The starting design was a nanobody of 125 residues that found no well-defined position on its target, a TIGR03067 domain-containing protein from Longimicrobium. All structures and effects on binding described here came from calculation, not from experiment.

Target sequence: MPDRASAMLRALAGNWRLDPARPELEAVFGDVALTITPGGEVLYAMRDGSAAVELHAVVVIENGRAWMDAGGGEMSPLVLTDDGFLLMDEGEAQAAFVRAR

Starting design: QVQLQESGGGLVQPGGSLRLSCAASGFTSSTRAYGWFRQAPGKEREFVAASMRRPRSTNYADSVKGRFTISTDNAKNTVYLQMNSLNSGDTAVYYCAAATSLSYEYTSESDYDYWGQGTQVTVSS

This is the structural model for those sequences.
């Protein structure tokens, strides 16, 4: 049987960008892109004007749920919707990503 | 413009605990991180802790890891510093700071645009 955590990681893996149909997300999150590996490594790339930062994070799978852990003690829930959006909950705001190619 | 006001400082015995609060007001929607710094008499102000938004993350100075916890209540625009297991080396004026520019770790004073006036913490036997 395939490992459920590995299957979840493979489903999350790929390149993601903020949903361009929702321009208000860039006003809140900035110009953000995610790269997620099948092993659960995350590159979180951010740009804001002339500033550019890349952060490393990991996907944590626990009790059938996914989270992004950027090293802060609080993790952001990740949900992959049936229609292909990756949702990242930051409490007061939720980012929505689409696959980038 | 962001205005910051610290509270919760005071006198505490070694091994004791204090919780500092920092109330933020003004145009807080563009805030990317909140930080705590401290300055002991005769020393330069030093980084203590930072709480970043988007993504959520925290950083701590090595000297406070495991003893101090930064947290935020974004609905109240308030940042907290829970300080446990205090010792005489923690005696300082503690400053709250807010950053609106993007930075990598938010551990430098230059990362922060707005500062409070400070609250005194004194740990004495």
């Amino acid at each position: 049987m395939p490992d459920r955590a590995s299957a979840m990681l493979r489903a999350l893996a790929g390149n993601w960008r903020l949903d361009p149909a929702r321009p208000e997300l860039e006003a809140v999150f900035g110009d953000v892109a995610l790269t997620i590996t099948p092993g659960g490594e995350v590159l979180y790339a951010m740009r804001d004007g002339s500033a550019a930062v890349e952060l490393h994070a990991v996907v944590v799978i626990e009790n059938g749920r996914a989270w992004m852990d950027a090293g802060g003690g609080e993790m952001s829930p990740l949900v992959l919707t049936d229609d292909g959006f990756l949702l990242m909950d930051e409490g007061e705001a939720q980012a929505a990503f689409v696959r980038a190619r | 413009q962001v205005q910051l006001q610290e509270s919760g400082g005071g006198l505490v015995q070694p091994g004791g605990s204090l919780r500092l609060s920092c109330a933020a007001s003004g145009f807080t929607s563009s805030t990317r991180a909140y930080g705590w710094f401290r300055q002991a008499p005769g020393k330069e102000r030093e980084f203590v802790a930072a709480s970043m938004r988007r993504p959520r993350s925290t950083n701590y100075a090595d000297s406070v890891k495991g003893r101090f916890t930064i947290s935020t209540d974004n609905a109240k625009n308030t940042v907290y510093l829970q300080m446990n297991s205090l010792n005489s080396g923690d005696t300082a004026v503690y400053y709250c700071a807010a950053a609106t520019s993007l930075s990598y770790e938010y551990t430098s004073e230059s990362d922060y645009d707005y500062w409070g006036q400070g609250t005194q913490v004194t740990v004495s036997s």

Residues are numbered sequentially along each chain, without an antibody numbering scheme. Every edit was made in the binder, and each design was built on and compared with the running best.

## Design 1: position 58

The edit T to A at position 58, in CDR2, was computed to be favorable, and this design became the running best. The binder now took a defined pose, with A58 resting on target G72 and making a backbone-to-backbone hydrogen bond with target G71. That bond needs no particular side chain, so the contacts did not establish why alanine helped.

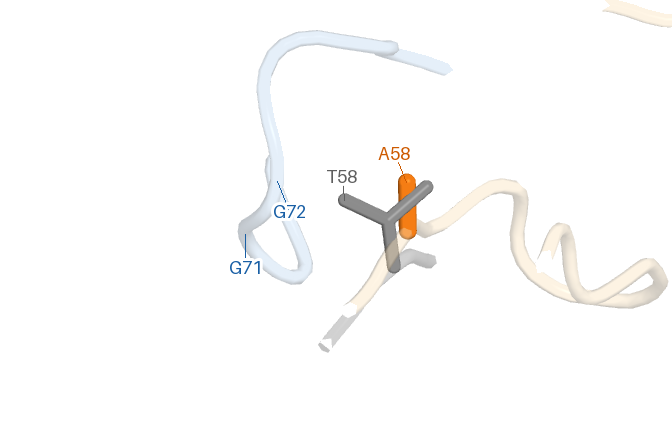
T to A at position 58 beside target G71 and G72, with the old side chain gray, the new one orange and target residues blue. These views use one predicted model apiece and draw its polar contacts as dashes; the text follows the consensus of the predictions, so the two can differ.

## Design 2: positions 53, 57, 102 and 103

Together, R to Y at position 53, S to F at position 57, L to I at position 102 and S to Y at position 103 were predicted to weaken binding greatly and were discarded. Binder R53 had formed a salt bridge with target E92, S57 had hydrogen-bonded to the backbone of target A70 and G71, and L102 had lain against the target strands around M46 and V53. The variant could not be placed reliably, perhaps because three new rings crowded the interface.

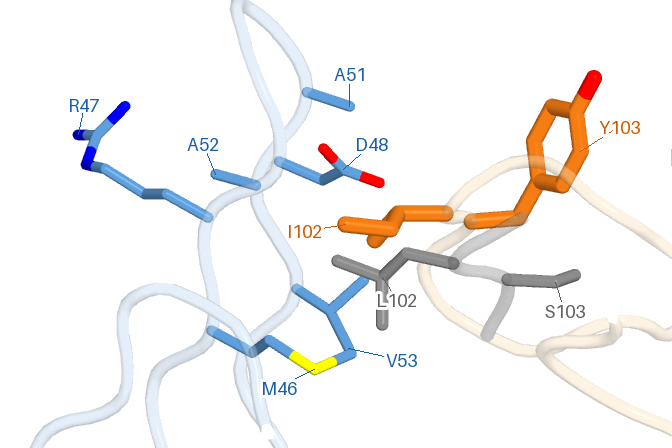
L to I at position 102 and S to Y at position 103, near target M46, D48 and V53.

## Design 3: positions 32, 54 and 104

The combination of R to K at position 32, R to Y at position 54 and Y to S at position 104 was predicted to strengthen binding greatly, and all three were carried forward. Like the arginine before it, binder Y54 lay against target V28, F29 and E90, but it also contacted and hydrogen-bonded to target E92. Binder R56 gained a salt bridge with target E74, whereas K32 lost the bridge to target D48 and S104 only grazed target V53. Tyrosine plausibly suited a hydrophobic patch with an acidic rim, although its share of the gain was not isolated.

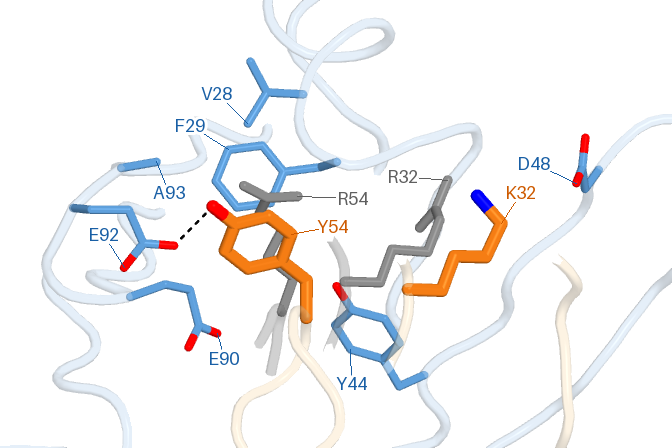
R to Y at position 54 and R to K at position 32, with target V28, F29, D48, E90 and E92.

## Design 4: position 29

Changing S to D at position 29, in CDR1, left predicted binding about the same, and the running best stood. Neither residue made steady contact with the target. A salt bridge appeared between binder R56 and target E90, without evident benefit.

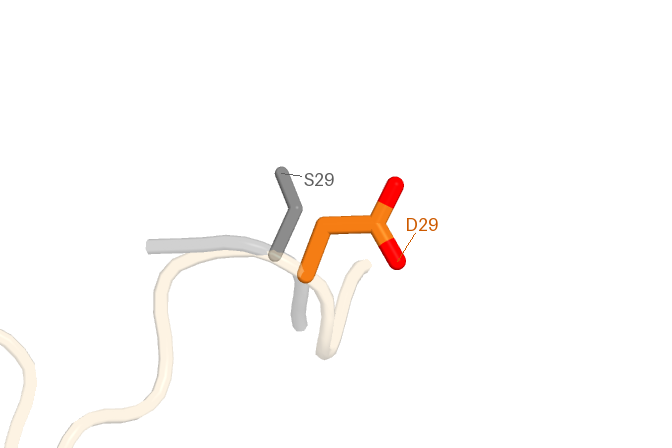
S to D at position 29, with no target residue close enough to be drawn.

## Design 5: positions 53, 54 and 104

A design carrying R to L at position 53, Y to S at position 54 and S to H at position 104 was computed to be strongly unfavorable and was set aside. Binder S54 hydrogen-bonded to target Y44 and E90 but no longer reached V28 or E92, and binder N74 lost its hydrogen bond to target E92. Closer contact between binder H104 and target V53 apparently could not compensate.

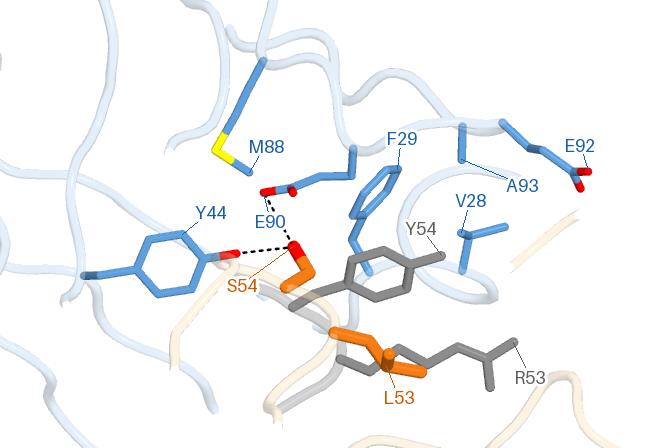
Y to S at position 54 and R to L at position 53, among target F29, Y44, E90 and E92.

## Design 6: position 54

On its own, Y to F at position 54 was predicted to weaken binding, so tyrosine was retained. Without the hydroxyl, the ring lost its hydrogen bond to target E92 and settled among target F29, V32, Y44, M88, A95 and F97. Binder R56 and N74 also lost their hydrogen bonds to target E90 and E92, respectively. This suggested that holding the acidic loop mattered more than reaching further hydrophobic residues.

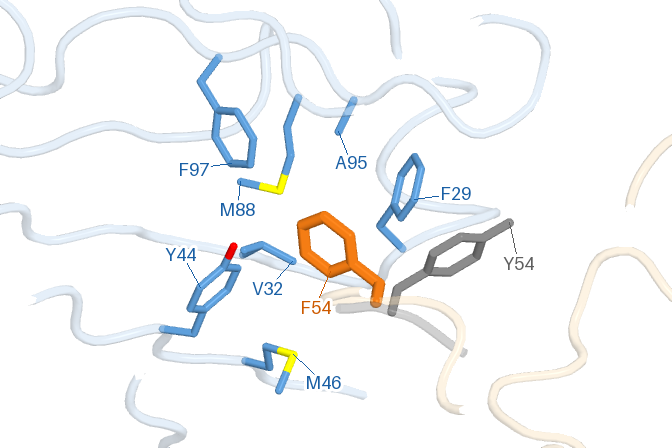
Y to F at position 54, with target F29, V32, Y44, M88 and F97.

## Design 7: positions 54, 56 and 103

The edits Y to M at position 54, R to Y at position 56 and S to T at position 103 were computed to be highly unfavorable and were dropped. No dependable pose remained. Removing both the hydroxyl that bonded to target E92 and the positive charge that paired with target E74 was a likely reason.

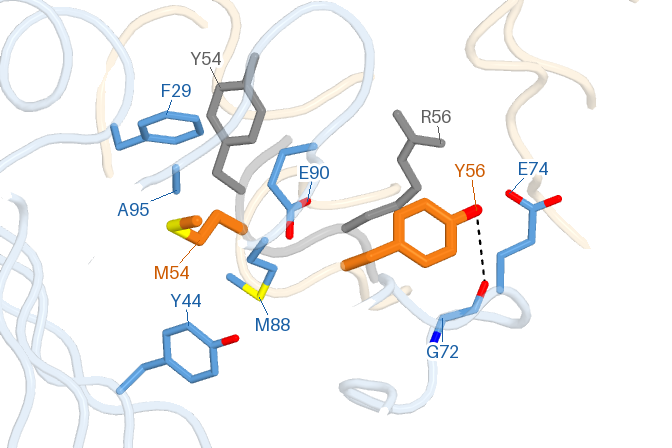
Y to M at position 54 and R to Y at position 56, with target F29, Y44, E74 and E90.

## Design 8: position 54

The single edit Y to A at position 54 was predicted to weaken binding sharply and was not kept. Alanine still touched target F29 and E90 but lost V28 and E92. Since this cost more than phenylalanine had, the ring itself appeared to contribute in addition to the hydroxyl.

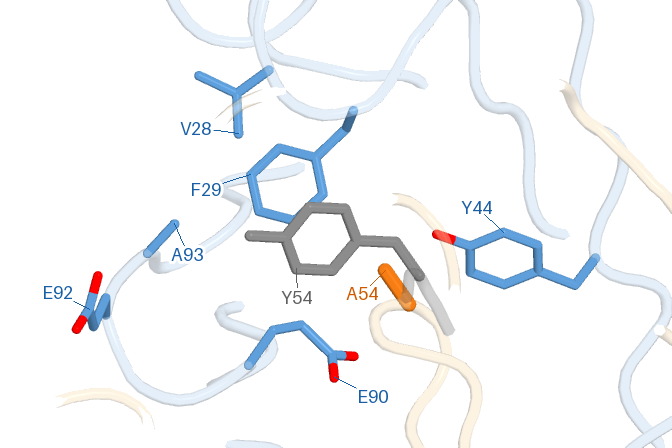
Y to A at position 54, beside target V28, F29, E90 and E92.

## Design 9: positions 54, 56, 100 and 102

Combining Y to H at position 54, R to Y at position 56, T to I at position 100 and L to Y at position 102 was computed to be very unfavorable, leaving the running best in place. The binder's position became uncertain. Side chains that had met target F29, E74 and M46 all changed at once, so no single edit could be blamed.

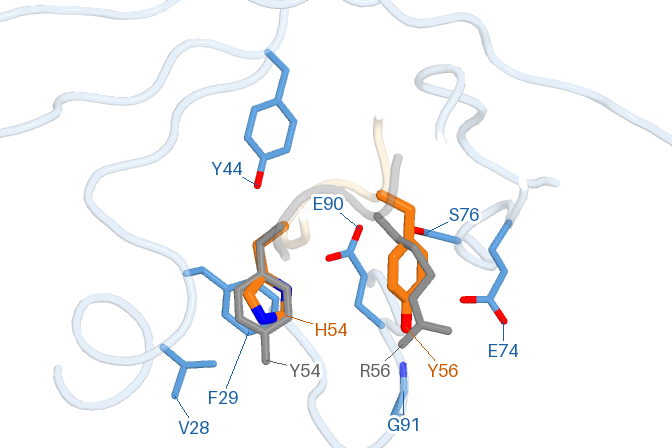
R to Y at position 56 and Y to H at position 54, with target V28, F29, E74 and E90.

## Design 10: positions 54, 56 and 58

With Y to R at position 54, R to G at position 56 and A to M at position 58, binding was predicted to weaken greatly, and the edits were abandoned. No clear pose emerged. Possibly the loss of the ring on target F29 and the salt bridge to target E74, together with the flexibility of glycine, left CDR2 poorly anchored.

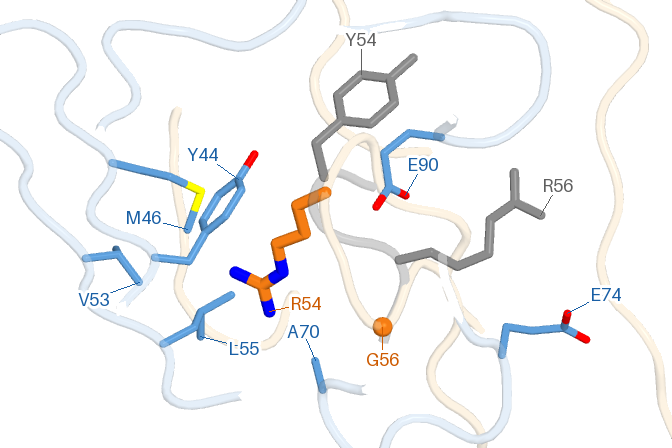
Y to R at position 54 and R to G at position 56, with target Y44, L55, E74 and E90.

## Design 11: position 58

The reversion A to T at position 58 was computed to be roughly neutral, and alanine stayed. Threonine preserved the backbone hydrogen bond with target G71 and lost contact with G72, while binder S57 gained a hydrogen bond to the backbone of target A70. The earlier advantage of alanine thus seemed to depend on the surrounding sequence.

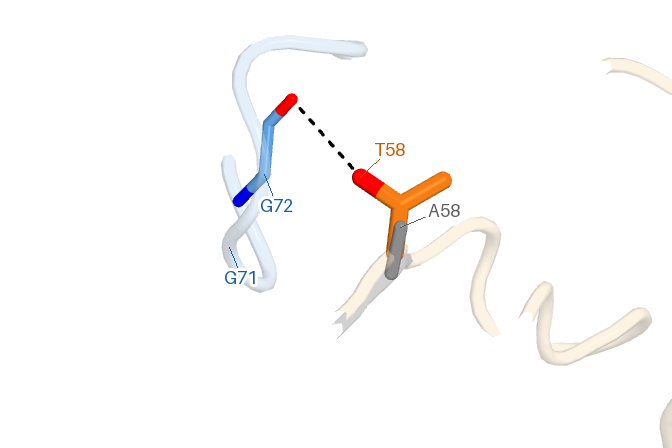
A to T at position 58, next to target G71 and G72.

## Design 12: positions 54, 56 and 57

Introducing Y to Q at position 54, R to Q at position 56 and S to F at position 57 was predicted to weaken binding severely, and none was retained. Binder F57 lay against target Y44, L55, A57, M68 and A70. However, binder Q54 touched only target F29, Q56 made no salt bridge, and A58 lost its bond to target G71. These losses presumably outweighed the new hydrophobic contact.

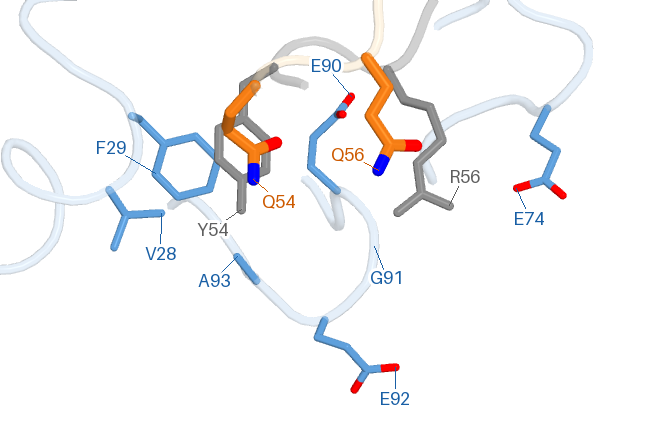
Y to Q at position 54 and R to Q at position 56, near target F29, E74, E90 and E92.

## Design 13: positions 52, 54, 57 and 104

The set of M to G at position 52, Y to F at position 54, S to F at position 57 and S to N at position 104 was computed to be unfavorable and went no further. Binder G52 gave up contact with target L55, which binder F57 now reached. Binder F54 stayed on target V28 and F29 without bonding to E92. The outcome resembled that of F54 alone, though the other edits may have offset one another.

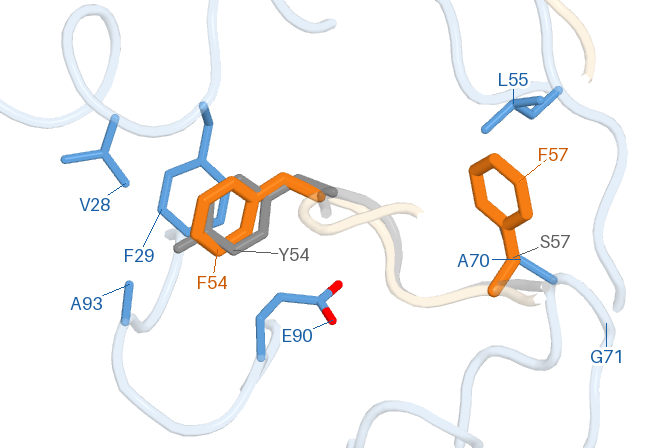
Y to F at position 54 and S to F at position 57, with target V28, F29, L55 and A70.

## Design 14: positions 54, 56 and 58

Jointly, Y to F at position 54, R to K at position 56 and A to F at position 58 were predicted to weaken binding greatly, so the running best was unchanged. Lysine kept the salt bridge with target E74 but lost E90, binder F54 met only target F29, and F58 lacked the backbone bond to target G71. Preserving the positive charge was evidently not enough in this combination.

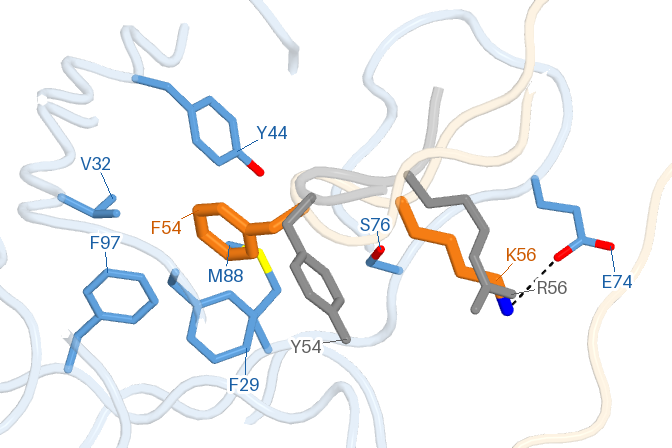
Y to F at position 54 and R to K at position 56, with target F29, Y44 and E74.

## Design 15: positions 29, 102, 103 and 107

A design with S to D at position 29, L to I at position 102, S to D at position 103 and T to I at position 107 was computed to be favorable and became the running best. Binder I102 kept leucine's contacts with target M46, R47, D48 and V53 and added A51. Binder R56 gained a salt bridge with target E90 and a hydrogen bond to the backbone of target D89. Binder D103 only brushed the target, and D29 and I107 made no lasting contact. A closer fit of isoleucine was one possible explanation, but it was never tested alone.

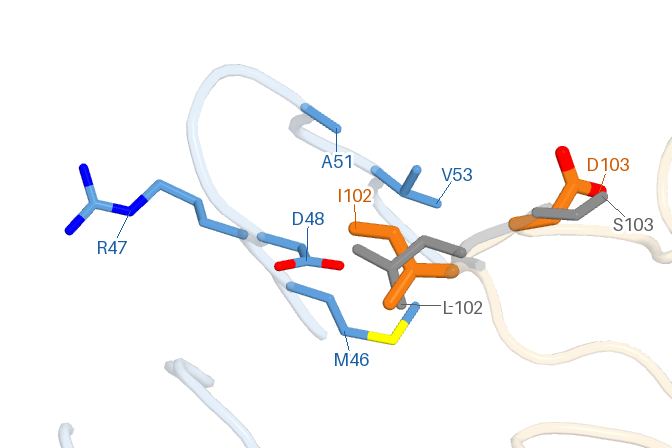
L to I at position 102 and S to D at position 103, beside target M46, R47, D48, A51 and V53.

## Design 16: positions 53, 55 and 102

The edits R to H at position 53, P to W at position 55 and I to E at position 102 were predicted to weaken binding sharply and were discarded. Binder P55 had nestled against target Y44, L55 and A70, and the variant had no settled pose. Tryptophan may have been too large there, and glutamate may have been repelled by target D48.

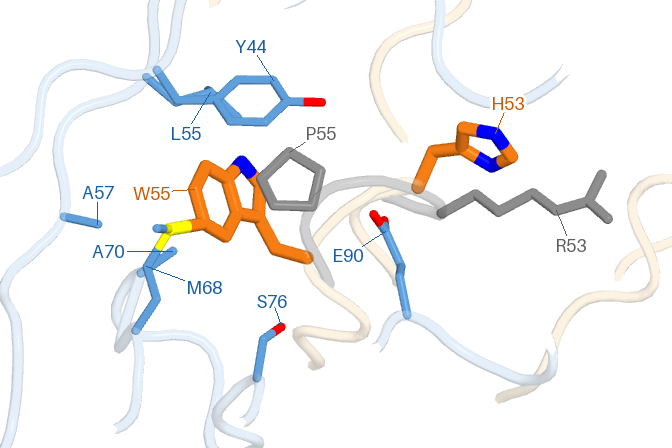
P to W at position 55 and R to H at position 53, with target Y44, L55, A70 and E90.

## Design 17: positions 54, 57 and 102

Taken together, Y to F at position 54, S to L at position 57 and I to M at position 102 were computed to be strongly unfavorable and were not adopted. Binder F54 occupied the tyrosine's site without its hydrogen bond, and M102 lost target A51. Binder L57 still touched target A70, but P55 no longer did, and the bonds from R56's side chain to target E90 and from A58 to target G71 disappeared. The pattern suggested that CDR2 had loosened.

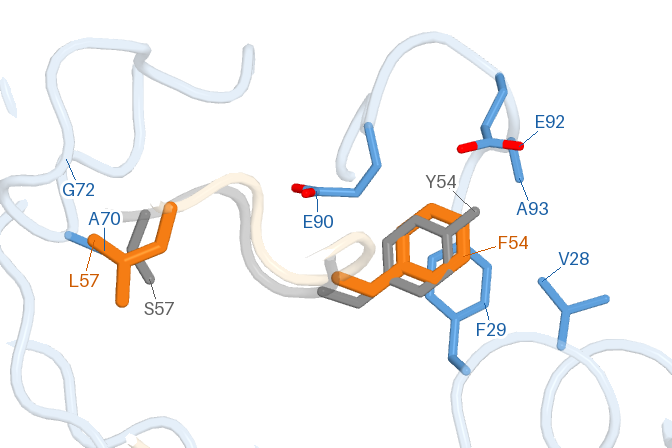
Y to F at position 54 and S to L at position 57, with target V28, F29, A70 and E92.

## Design 18: positions 53, 55 and 57

For R to H at position 53, P to F at position 55 and S to N at position 57, the computed effect was highly unfavorable, and the running best stood. The binder could no longer be located with confidence. Proline may have both shaped CDR2 and fitted against target Y44, L55 and A70, but the accompanying edits prevented a firm conclusion.

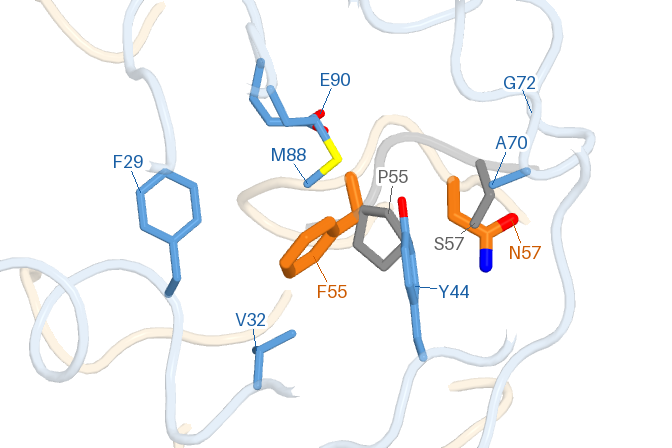
P to F at position 55 and S to N at position 57, with target F29, Y44, A70 and G72.

## Design 19: positions 54, 55, 56 and 102

Changing Y to F at position 54, P to R at position 55, R to K at position 56 and I to P at position 102 was predicted to weaken binding greatly, and the design was dropped. It yielded no reliable pose, probably because the edits disturbed both the CDR2 contacts around target Y44 and E90 and the CDR3 contact around target M46.

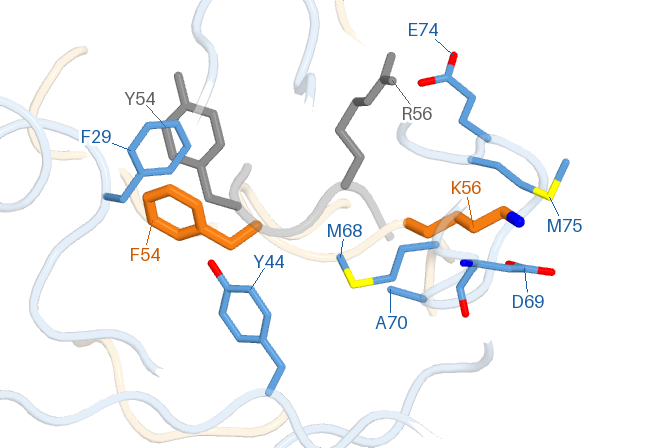
R to K at position 56 and Y to F at position 54, superimposed on the running best's pose, with target F29, Y44, A70 and E74.

## The resulting interface

The best design overall was design 15, which was predicted to bind far more strongly than the start, with an interface modelled at moderate confidence. It differed from the start at binder D29, K32, Y54, A58, I102, D103, S104 and I107.

Final sequence: QVQLQESGGGLVQPGGSLRLSCAASGFTDSTKAYGWFRQAPGKEREFVAASMRYPRSANYADSVKGRFTISTDNAKNTVYLQMNSLNSGDTAVYYCAAATSIDSEYISESDYDYWGQGTQVTVSS

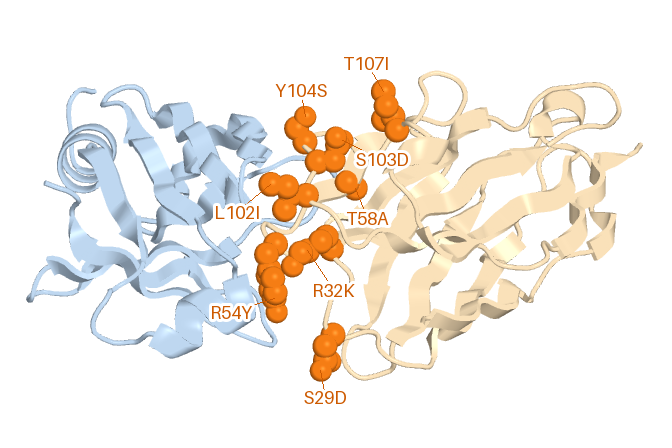
The whole final complex, with the target pale blue, the binder pale orange and side chains that differ from the start as orange spheres.

The predictions favored an interface carried mainly by CDR2. The firmest preference was for tyrosine at binder position 54, with a ring for target V28 and F29 and a hydroxyl for target E92, which framework N74 of the binder also touched. Evidence from combined edits, and hence less certain, favored a compact proline at 55 against target Y44, L55 and A70, arginine at 56 between target E74 and E90, and a small serine at 57 on target A70. Binder M52 added contact with target L55, while either alanine or threonine at 58 allowed the backbone bond to target G71. In CDR3, a branched aliphatic residue at 102 suited the surface around target M46 and V53.

The predictions disfavored removing either the ring or the hydroxyl of binder Y54, as well as every combination that replaced R56, enlarged positions 55 or 57, or put a bulky residue at 58. This target appeared to reward hydrophobic contact when the polar bonds to its glutamates and loop backbone were preserved alongside it.